# Changing a nanobody against a YdhG-like protein

The target is a YdhG-like domain-containing protein from Bacteroidota.

Target sequence: MEALENYYLNKTEPNQSCLLALRSIILNQDKDINETQKWGMPCFCYKKKIFCYLWTNKKTNEPYILMVEGKLLDFPELEEGDRKKMKVLKVNPNQDLPIKTIETILQKALEFYRI

Starting nanobody, numbered sequentially along the chain: QVQLVESGGGMVQPGGSLRLSCAASGFTFSIYAMSWVRRAPGKGPEWVSTIDPVGSITYYADSVKGRFTISRDNAKNTLYLQMNSLKPEDTALYYCARLAFGRSLLRGYDHWGQGTQVTVSS

Modelled complex:
Amino acid sequence: MEALENYYLNKTEPNQSCLLALRSIILNQDKDINETQKWGMPCFCYKKKIFCYLWTNKKTNEPYILMVEGKLLDFPELEEGDRKKMKVLKVNPNQDLPIKTIETILQKALEFYRI
Amino acid sequence: QVQLVESGGGMVQPGGSLRLSCAASGFTFSIYAMSWVRRAPGKGPEWVSTIDPVGSITYYADSVKGRFTISRDNAKNTLYLQMNSLKPEDTALYYCARLAFGRSLLRGYDHWGQGTQVTVSS
Repeated sequence: MEALENYYLNKTEPNQSCLLALRSIILNQDKDINETQKWGMPCFCYKKKIFCYLWTNKKTNEPYILMVEGKLLDFPELEEGDRKKMKVLKVNPNQDLPIKTIETILQKALEFYRI
Repeated sequence: QVQLVESGGGMVQPGGSLRLSCAASGFTFSIYAMSWVRRAPGKGPEWVSTIDPVGSITYYADSVKGRFTISRDNAKNTLYLQMNSLKPEDTALYYCARLAFGRSLLRGYDHWGQGTQVTVSS
């Protein structure tokens, strides 16, 4: 079993199922998005450029997507993270996913990688 | 509305093979993990196999490992179960089930099909 599979499989519900759904949403946005890992965590690249990370908050275990070029994105759903350039999309694992909203943010971010 | 429709069941001899299909509609199939669950006559439900949303991570009950293969085609909204080397104890009604996410219910399935019968006759 690969290290990324262990990352997902070692999470409890509802966080595991939420993360796997988010993984599918991210990978479906473009055929040139690939999953890799950094420090055992999922890292998604558009071709060779890091695009976002999929992680959980250590205290709440709630999933979030960390947008690498967050400073270029202006959406009320995005929060500033610890680093000024990145933004956080928190995802509530106890509710249906706002798929259209997530896809809209991801597609807007991808526009900057396609230039 | 969510619909799951199983097909492909039937009668086979021991050692035979069957391929089950589950057609999904009314929801975004590609973001849900999916399972096969079976119910033998007079018994409760038995988990058979689970597949993650992208189809890259699969799980099997010990009783079917090496004989059954779960798969999905997200472009066709279809879940599959390839069953090889069938045994009389595989006789059951086989259900396609959607795993809930974003909910507190850890039984973990929120929608089921009506099932397809598999009978392995000796």

All structures and shifts in binding described here are predicted, not measured.

## Phenylalanine in place of Ser30, glycine in place of Leu99

By your best estimate, do these changes to the binder strengthen, weaken or preserve binding?

Prediction: They strengthen it greatly, and this design becomes the current lead. In CDR1, Phe30 keeps serine's backbone hydrogen bond to target Ser24 and adds packing against target Ser24, Ile25 and Asn28. Binder Val54 also gains contact with target Arg23 and Leu27. Position 99, in CDR3, has no lasting contact before or after. The ring's cover of the helix is the likelier cause, but neither change is tested alone.

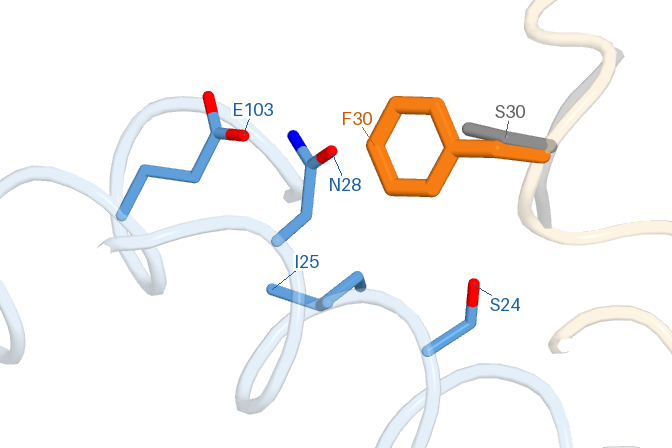
Phenylalanine (orange) in place of Ser30 (gray), with target Ser24, Ile25, Asn28 and Glu103 in blue. Throughout, dashed lines are the polar contacts of just the one model drawn; only those that persist from model to model count as bonds in the text.

## Serine in place of Asp52, leucine in place of Ile57

Keep or toss this CDR2 pair, binding-wise?

Prediction: Toss; binding worsens sharply. Asp52 forms a salt bridge with target Arg23, whereas the short, neutral serine finds no steady partner. Leu57 still meets target Glu5 and also reaches Leu9, so the lost charge pair is the main suspect.

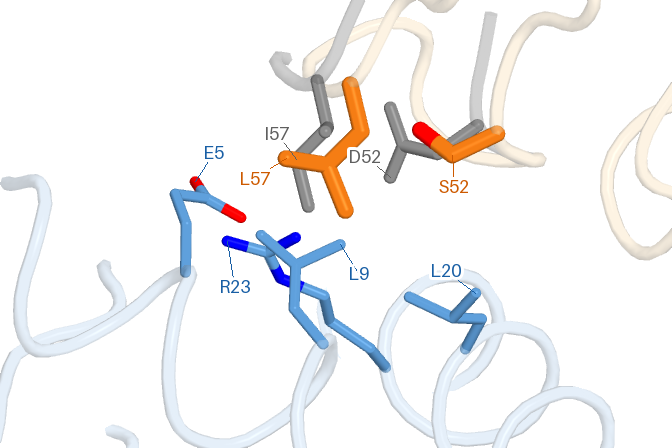
Serine in place of Asp52 and leucine in place of Ile57, with target Glu5, Leu9, Leu20 and Arg23.

## Valine in place of Ser56

If we introduce valine at this CDR2 position, should we expect the binder to improve?

Prediction: No, expect no meaningful difference. Valine lacks the hydroxyl that hydrogen-bonds to target Arg23, and only grazes that residue and Glu5. Binder Tyr59 also loses contact with target Leu9. Neither interaction appears essential here.

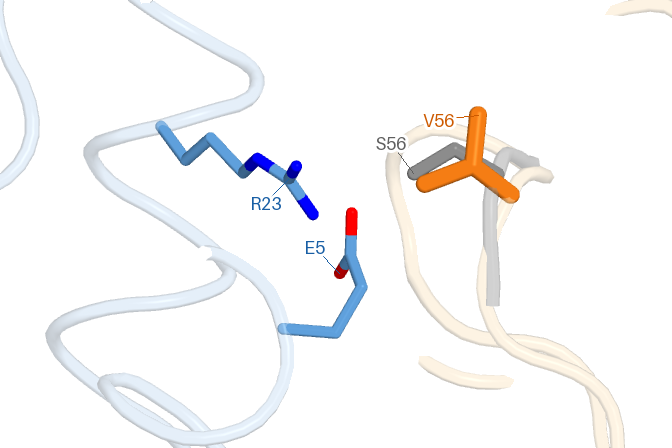
Valine in place of Ser56, with target Glu5 and Arg23.

## Tryptophan in place of Asp52, phenylalanine in place of Tyr59

Could these CDR2 changes cost the binder some of its grip?

Prediction: Yes, the grip loosens. The binder shifts, with Trp52 lying against target Ser24 and Ile25 instead of pairing with Arg23. Phe59 lacks tyrosine's contact with target Leu9, and the hydrogen bonds from binder Phe30 and Ser56 disappear. The bulky tryptophan may force the move, though the two changes cannot be separated.

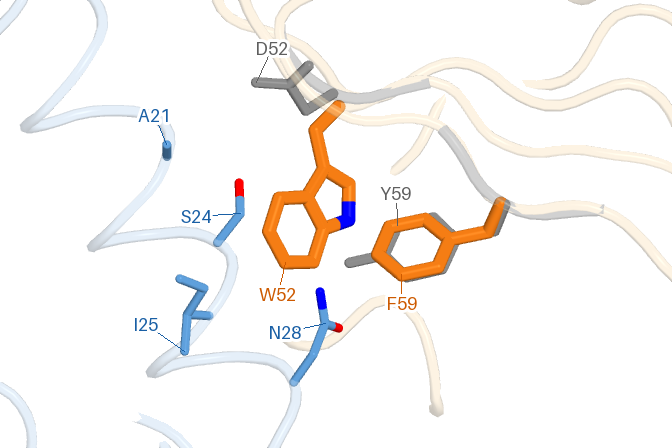
Tryptophan in place of Asp52 and phenylalanine in place of Tyr59, the old binder overlaid on the new pose, with target Ala21, Ser24, Ile25 and Asn28.

## Glutamate in place of Val54

If this is the only difference from the current lead, does binding remain the same?

Prediction: No, it decreases greatly. In CDR2, Val54 nestles against target Arg23, Ser24 and Leu27. With glutamate, the binder cannot be placed reliably, so its contacts are unknown. Burying a longer, charged side chain beside a leucine is plausibly costly, even with an arginine nearby.

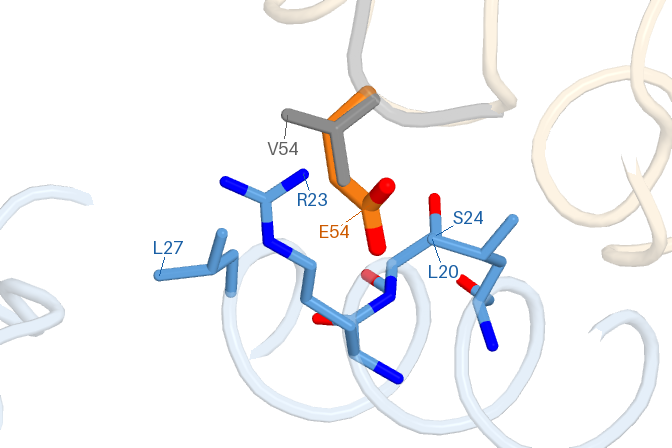
Glutamate in place of Val54, overlaid on the earlier pose, with target Leu20, Arg23, Ser24 and Leu27.

## Isoleucine in place of Ser56

Would you estimate that isoleucine here strengthens, weakens or preserves binding?

Prediction: Preserves it, by this estimate. Like valine, isoleucine gives up the hydrogen bond to target Arg23 and merely brushes Arg23 and Glu5. The position seems to tolerate a branched, nonpolar side chain without profiting from it.

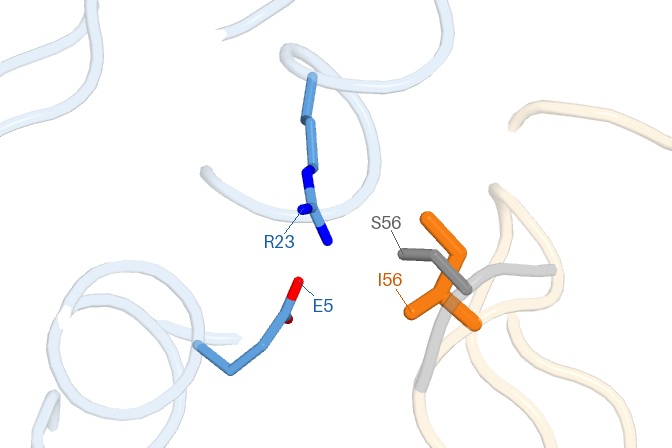
Isoleucine in place of Ser56, with target Glu5 and Arg23.

## Histidine in place of Phe30, tyrosine in place of Ser104

For binding, is this pair one to keep or toss?

Prediction: Toss; binding becomes much worse. In the current lead, Phe30 covers target Ser24, Ile25 and Asn28, while Ser104 in CDR3 hardly reaches target Glu13. The new design has no dependable placement. The more polar histidine may suit that patch poorly, but the added bulk of Tyr104 could also be responsible.

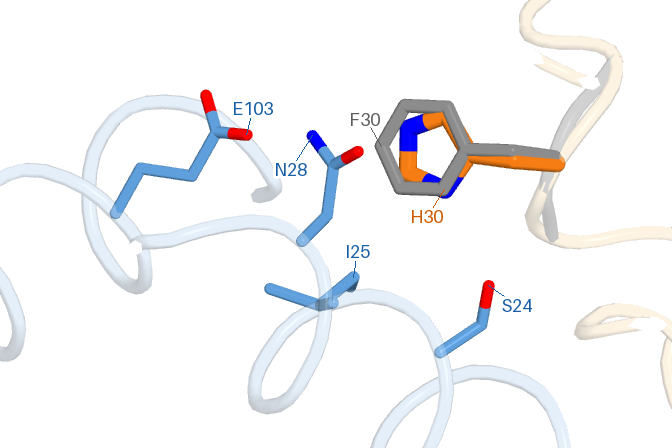
Histidine in place of Phe30, overlaid on the earlier pose, with target Ser24, Ile25, Asn28 and Glu103.

## Tyrosine in place of Phe30

Should we expect improvement if we introduce tyrosine here?

Prediction: No, expect about the same binding, so Phe30 stays. Tyrosine keeps phenylalanine's contacts and adds a hydrogen bond to target Glu103, while binder Tyr59 loses touch with target Leu9. The new bond may bring little because both partners can already bond with water.

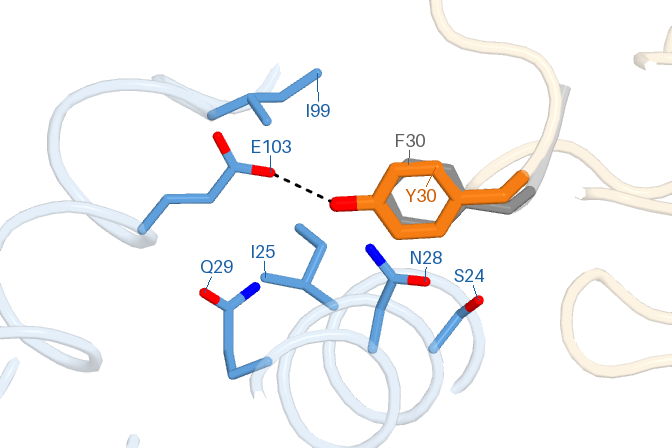
Tyrosine in place of Phe30, with target residues including Ser24, Ile25, Asn28 and Glu103.

## Glycine in place of Ile57

Could glycine here cost the binder some of its hold on the target?

Prediction: Yes, the hold loosens. Ile57 rests against target Glu5, and glycine has no side chain to maintain that contact. Binder Asp52 also ends up close to target Glu5, so repulsion between negative charges may add to the loss of packing.

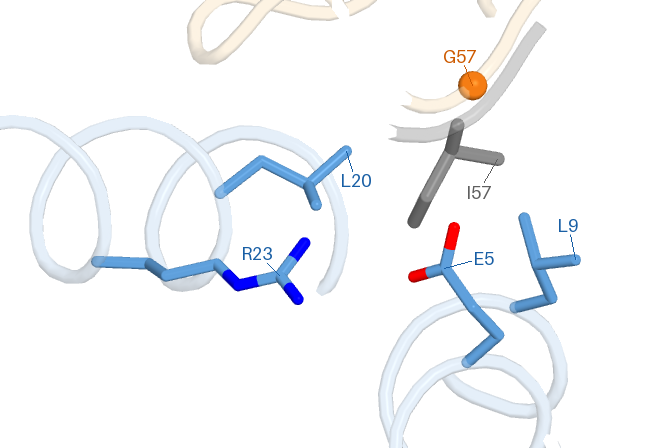
Glycine in place of Ile57, with target Glu5, Leu9, Leu20 and Arg23.

## Isoleucine in place of Thr58

With only this CDR2 change to the current lead, does binding stay the same?

Prediction: No, it increases, and this design becomes the current lead. Neither side chain makes steady contact with the target. Elsewhere, binder Val54 loses target Leu27 and binder Tyr59 loses target Leu9. The contacts do not explain the gain.

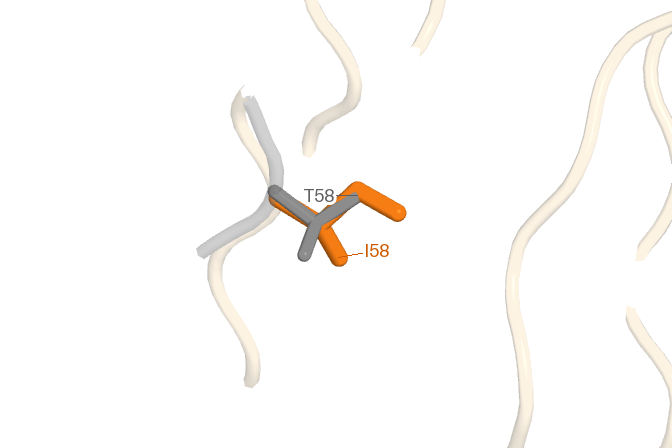
Isoleucine in place of Thr58, with no target residue near enough to be shown.

## Proline in place of Asp52

What is your best estimate: does proline here strengthen, weaken or preserve binding?

Prediction: Weakens it greatly. The salt bridge to target Arg23 gives way to a faint contact with Leu20. Binder Ser56 loses its hydrogen bond to that arginine, and binder Leu105 comes away from target Leu20. Every replacement of Asp52 so far accompanies a decline, suggesting that its charge matters, although proline may also distort the loop.

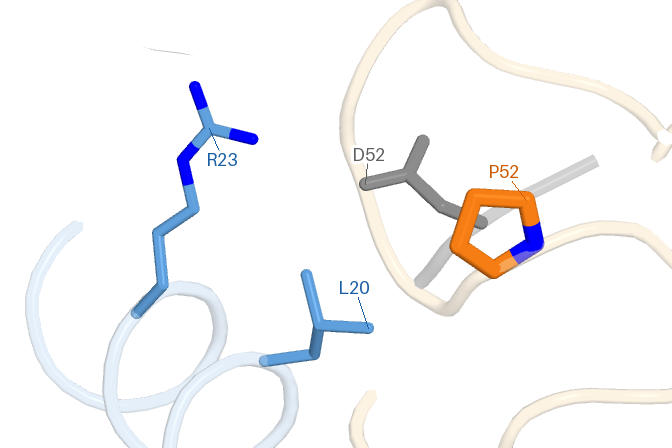
Proline in place of Asp52, with target Leu20 and Arg23.

## Phenylalanine in place of Ile57

Keep or toss this change, binding-wise?

Prediction: Keep; binding improves, making this the current lead. Ile57 touches target Glu5 and Leu9, whereas the ring spans Glu5, Tyr8, Leu20 and Arg23. Binder Val54 regains target Leu27, and binder Tyr59 regains target Leu9 and hydrogen-bonds to Glu5. Together with the glycine result, this suggests a space that rewards a broad, hydrophobic side chain.

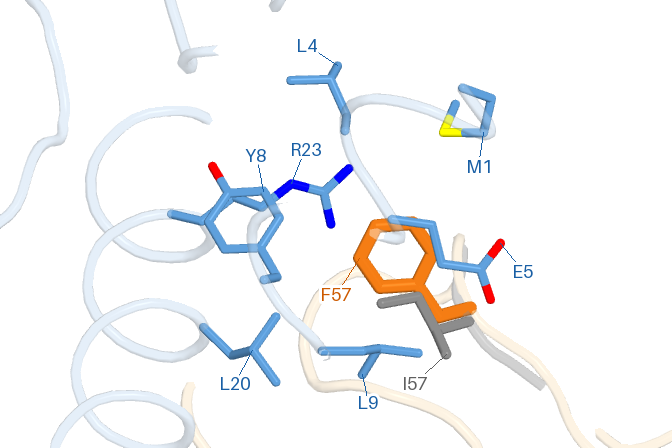
Phenylalanine in place of Ile57, with target residues including Glu5, Tyr8, Leu9, Leu20 and Arg23.

## Tyrosine in place of both Ser56 and Gly102

If we introduce both tyrosines, should the binder improve?

Prediction: No, expect a steep decline. Tyr56 leans on target Arg23 instead of hydrogen-bonding to it, while binder Phe57 loses that arginine and binder Val54 loses target Leu27. In CDR3, Gly102 skims target Glu13, Pro14 and Ser17, and its replacement skims only Glu13. Since earlier designs tolerate losing the hydrogen bond, crowding by either ring or lost glycine flexibility seems a likelier cause.

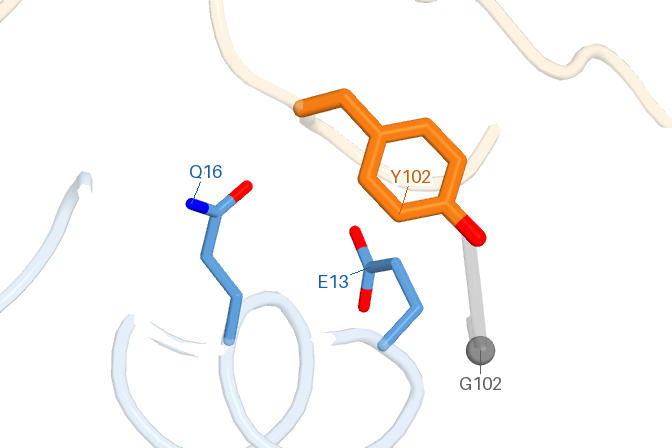
Tyrosine in place of Gly102, the old binder overlaid on the new pose, with target Glu13 and Gln16.

## Proline in place of Phe57, methionine in place of Phe101

Might this pair cost the binder some grip?

Prediction: Yes, the grip loosens severely. In the current lead, Phe57 lies among target Glu5, Tyr8, Leu20 and Arg23, and Phe101 in CDR3 covers target Ala21. Without these rings, no trustworthy arrangement of the complex emerges. Lost packing at either site, or proline's constraint on the backbone, could be to blame.

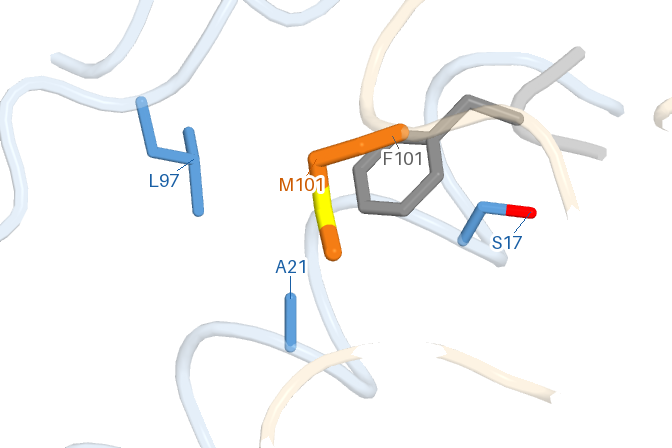
Methionine in place of Phe101, with target Ser17, Ala21 and Leu97.

## Threonine in place of Ile31

If the design differs only by this CDR1 change, does binding remain the same?

Prediction: No, it falls sharply. Ile31 sits against the nonpolar target residues Ala21 and Ile25, and with threonine the binder's position becomes uncertain. Threonine is similarly branched but smaller and carries a hydroxyl, so this patch probably needs fuller hydrophobic cover.

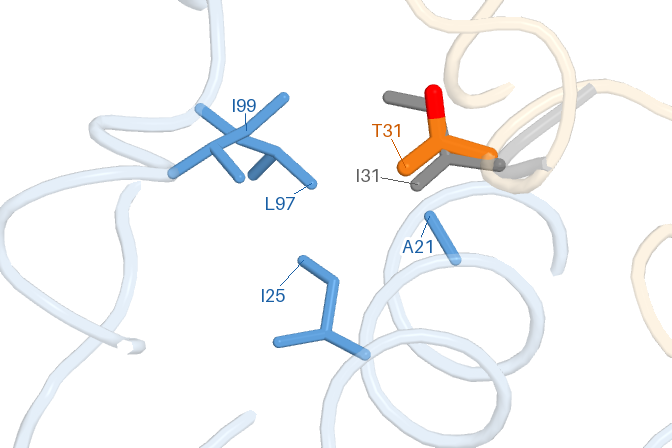
Threonine in place of Ile31, overlaid on the earlier pose, with target Ala21, Ile25, Leu97 and Ile99.

## Valine in place of Tyr59, asparagine in place of Arg103

Do you estimate that this pair strengthens, weakens or preserves binding?

Prediction: Weakens it, by this estimate. Val59 loses tyrosine's hydrogen bond to target Glu5 and its packing against Glu5 and Leu9. In CDR3, Asn103 retains the backbone hydrogen bond to target Ser17, and elsewhere binder Ile31 gains contact with target Ile99. The visible losses point to position 59, though removing the arginine's charge may contribute.

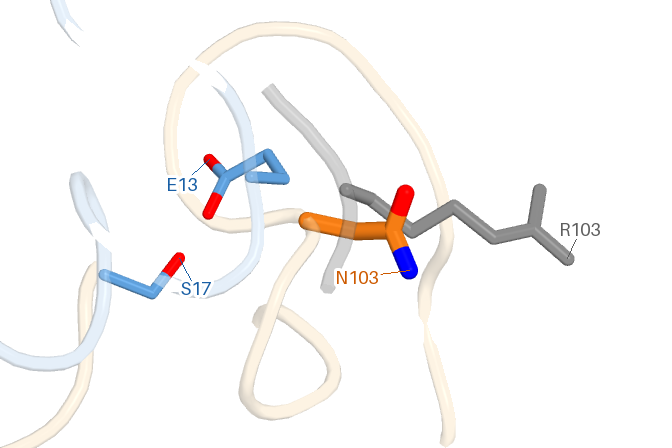
Asparagine in place of Arg103, with target Glu13 and Ser17.

## Tryptophan in place of Thr28

If we put tryptophan at this CDR1 position, should we expect improvement?

Prediction: No, expect no meaningful difference, so Thr28 stays. Threonine already touches target Ile99, and tryptophan extends the contact to Lys100. Resting against a flexible lysine may simply be worth little.

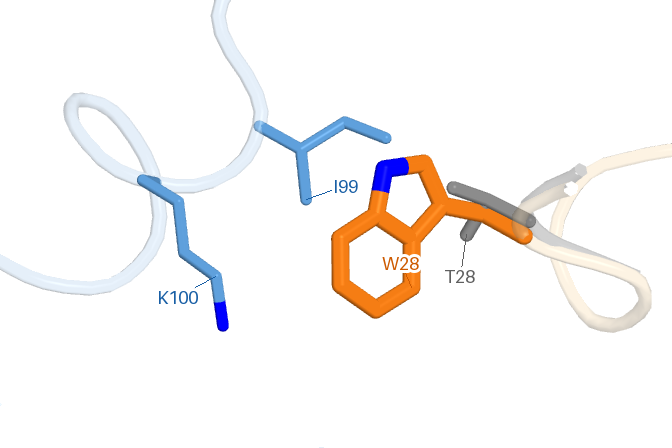
Tryptophan in place of Thr28, with target Ile99 and Lys100.

## What does this target want from a binder?

The best design carries phenylalanine in place of Ser30, phenylalanine in place of Ile57, isoleucine in place of Thr58 and glycine in place of Leu99. It is predicted to bind far better than the starting nanobody, and its interface is modelled with confidence.

Final sequence: QVQLVESGGGMVQPGGSLRLSCAASGFTFFIYAMSWVRRAPGKGPEWVSTIDPVGSFIYYADSVKGRFTISRDNAKNTLYLQMNSLKPEDTALYYCARGAFGRSLLRGYDHWGQGTQVTVSS

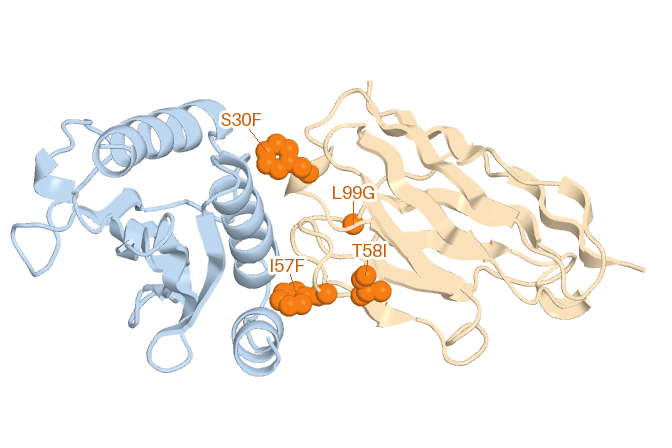
The whole final complex, with the target pale blue, the binder pale orange and side chains that differ from the start as orange spheres.

The predictions favor hydrophobic cover of the target's helical surface from Leu20 to Asn28. In the binder's CDR1, that means phenylalanine or tyrosine at 30 and isoleucine at 31. In CDR2, they favor aspartate at 52 to pair with target Arg23, along with a compact nonpolar valine at 54, a broad aromatic ring at 57 and probably tyrosine at 59. Isoleucine at 58 helps for reasons the contacts do not reveal. In CDR3, Phe101 covers target Ala21 and the backbone of binder Arg103 bonds to target Ser17, but neither position is tested alone.

The predictions argue against removing binder Asp52, making 31 polar or 54 acidic, or stripping the side chain from 57. They also disfavor tyrosines at 56 and 102 together, although 56 accepts valine or isoleucine. Extra contact is not always a gain: reaching target Glu103 or Lys100 leaves expected binding about the same.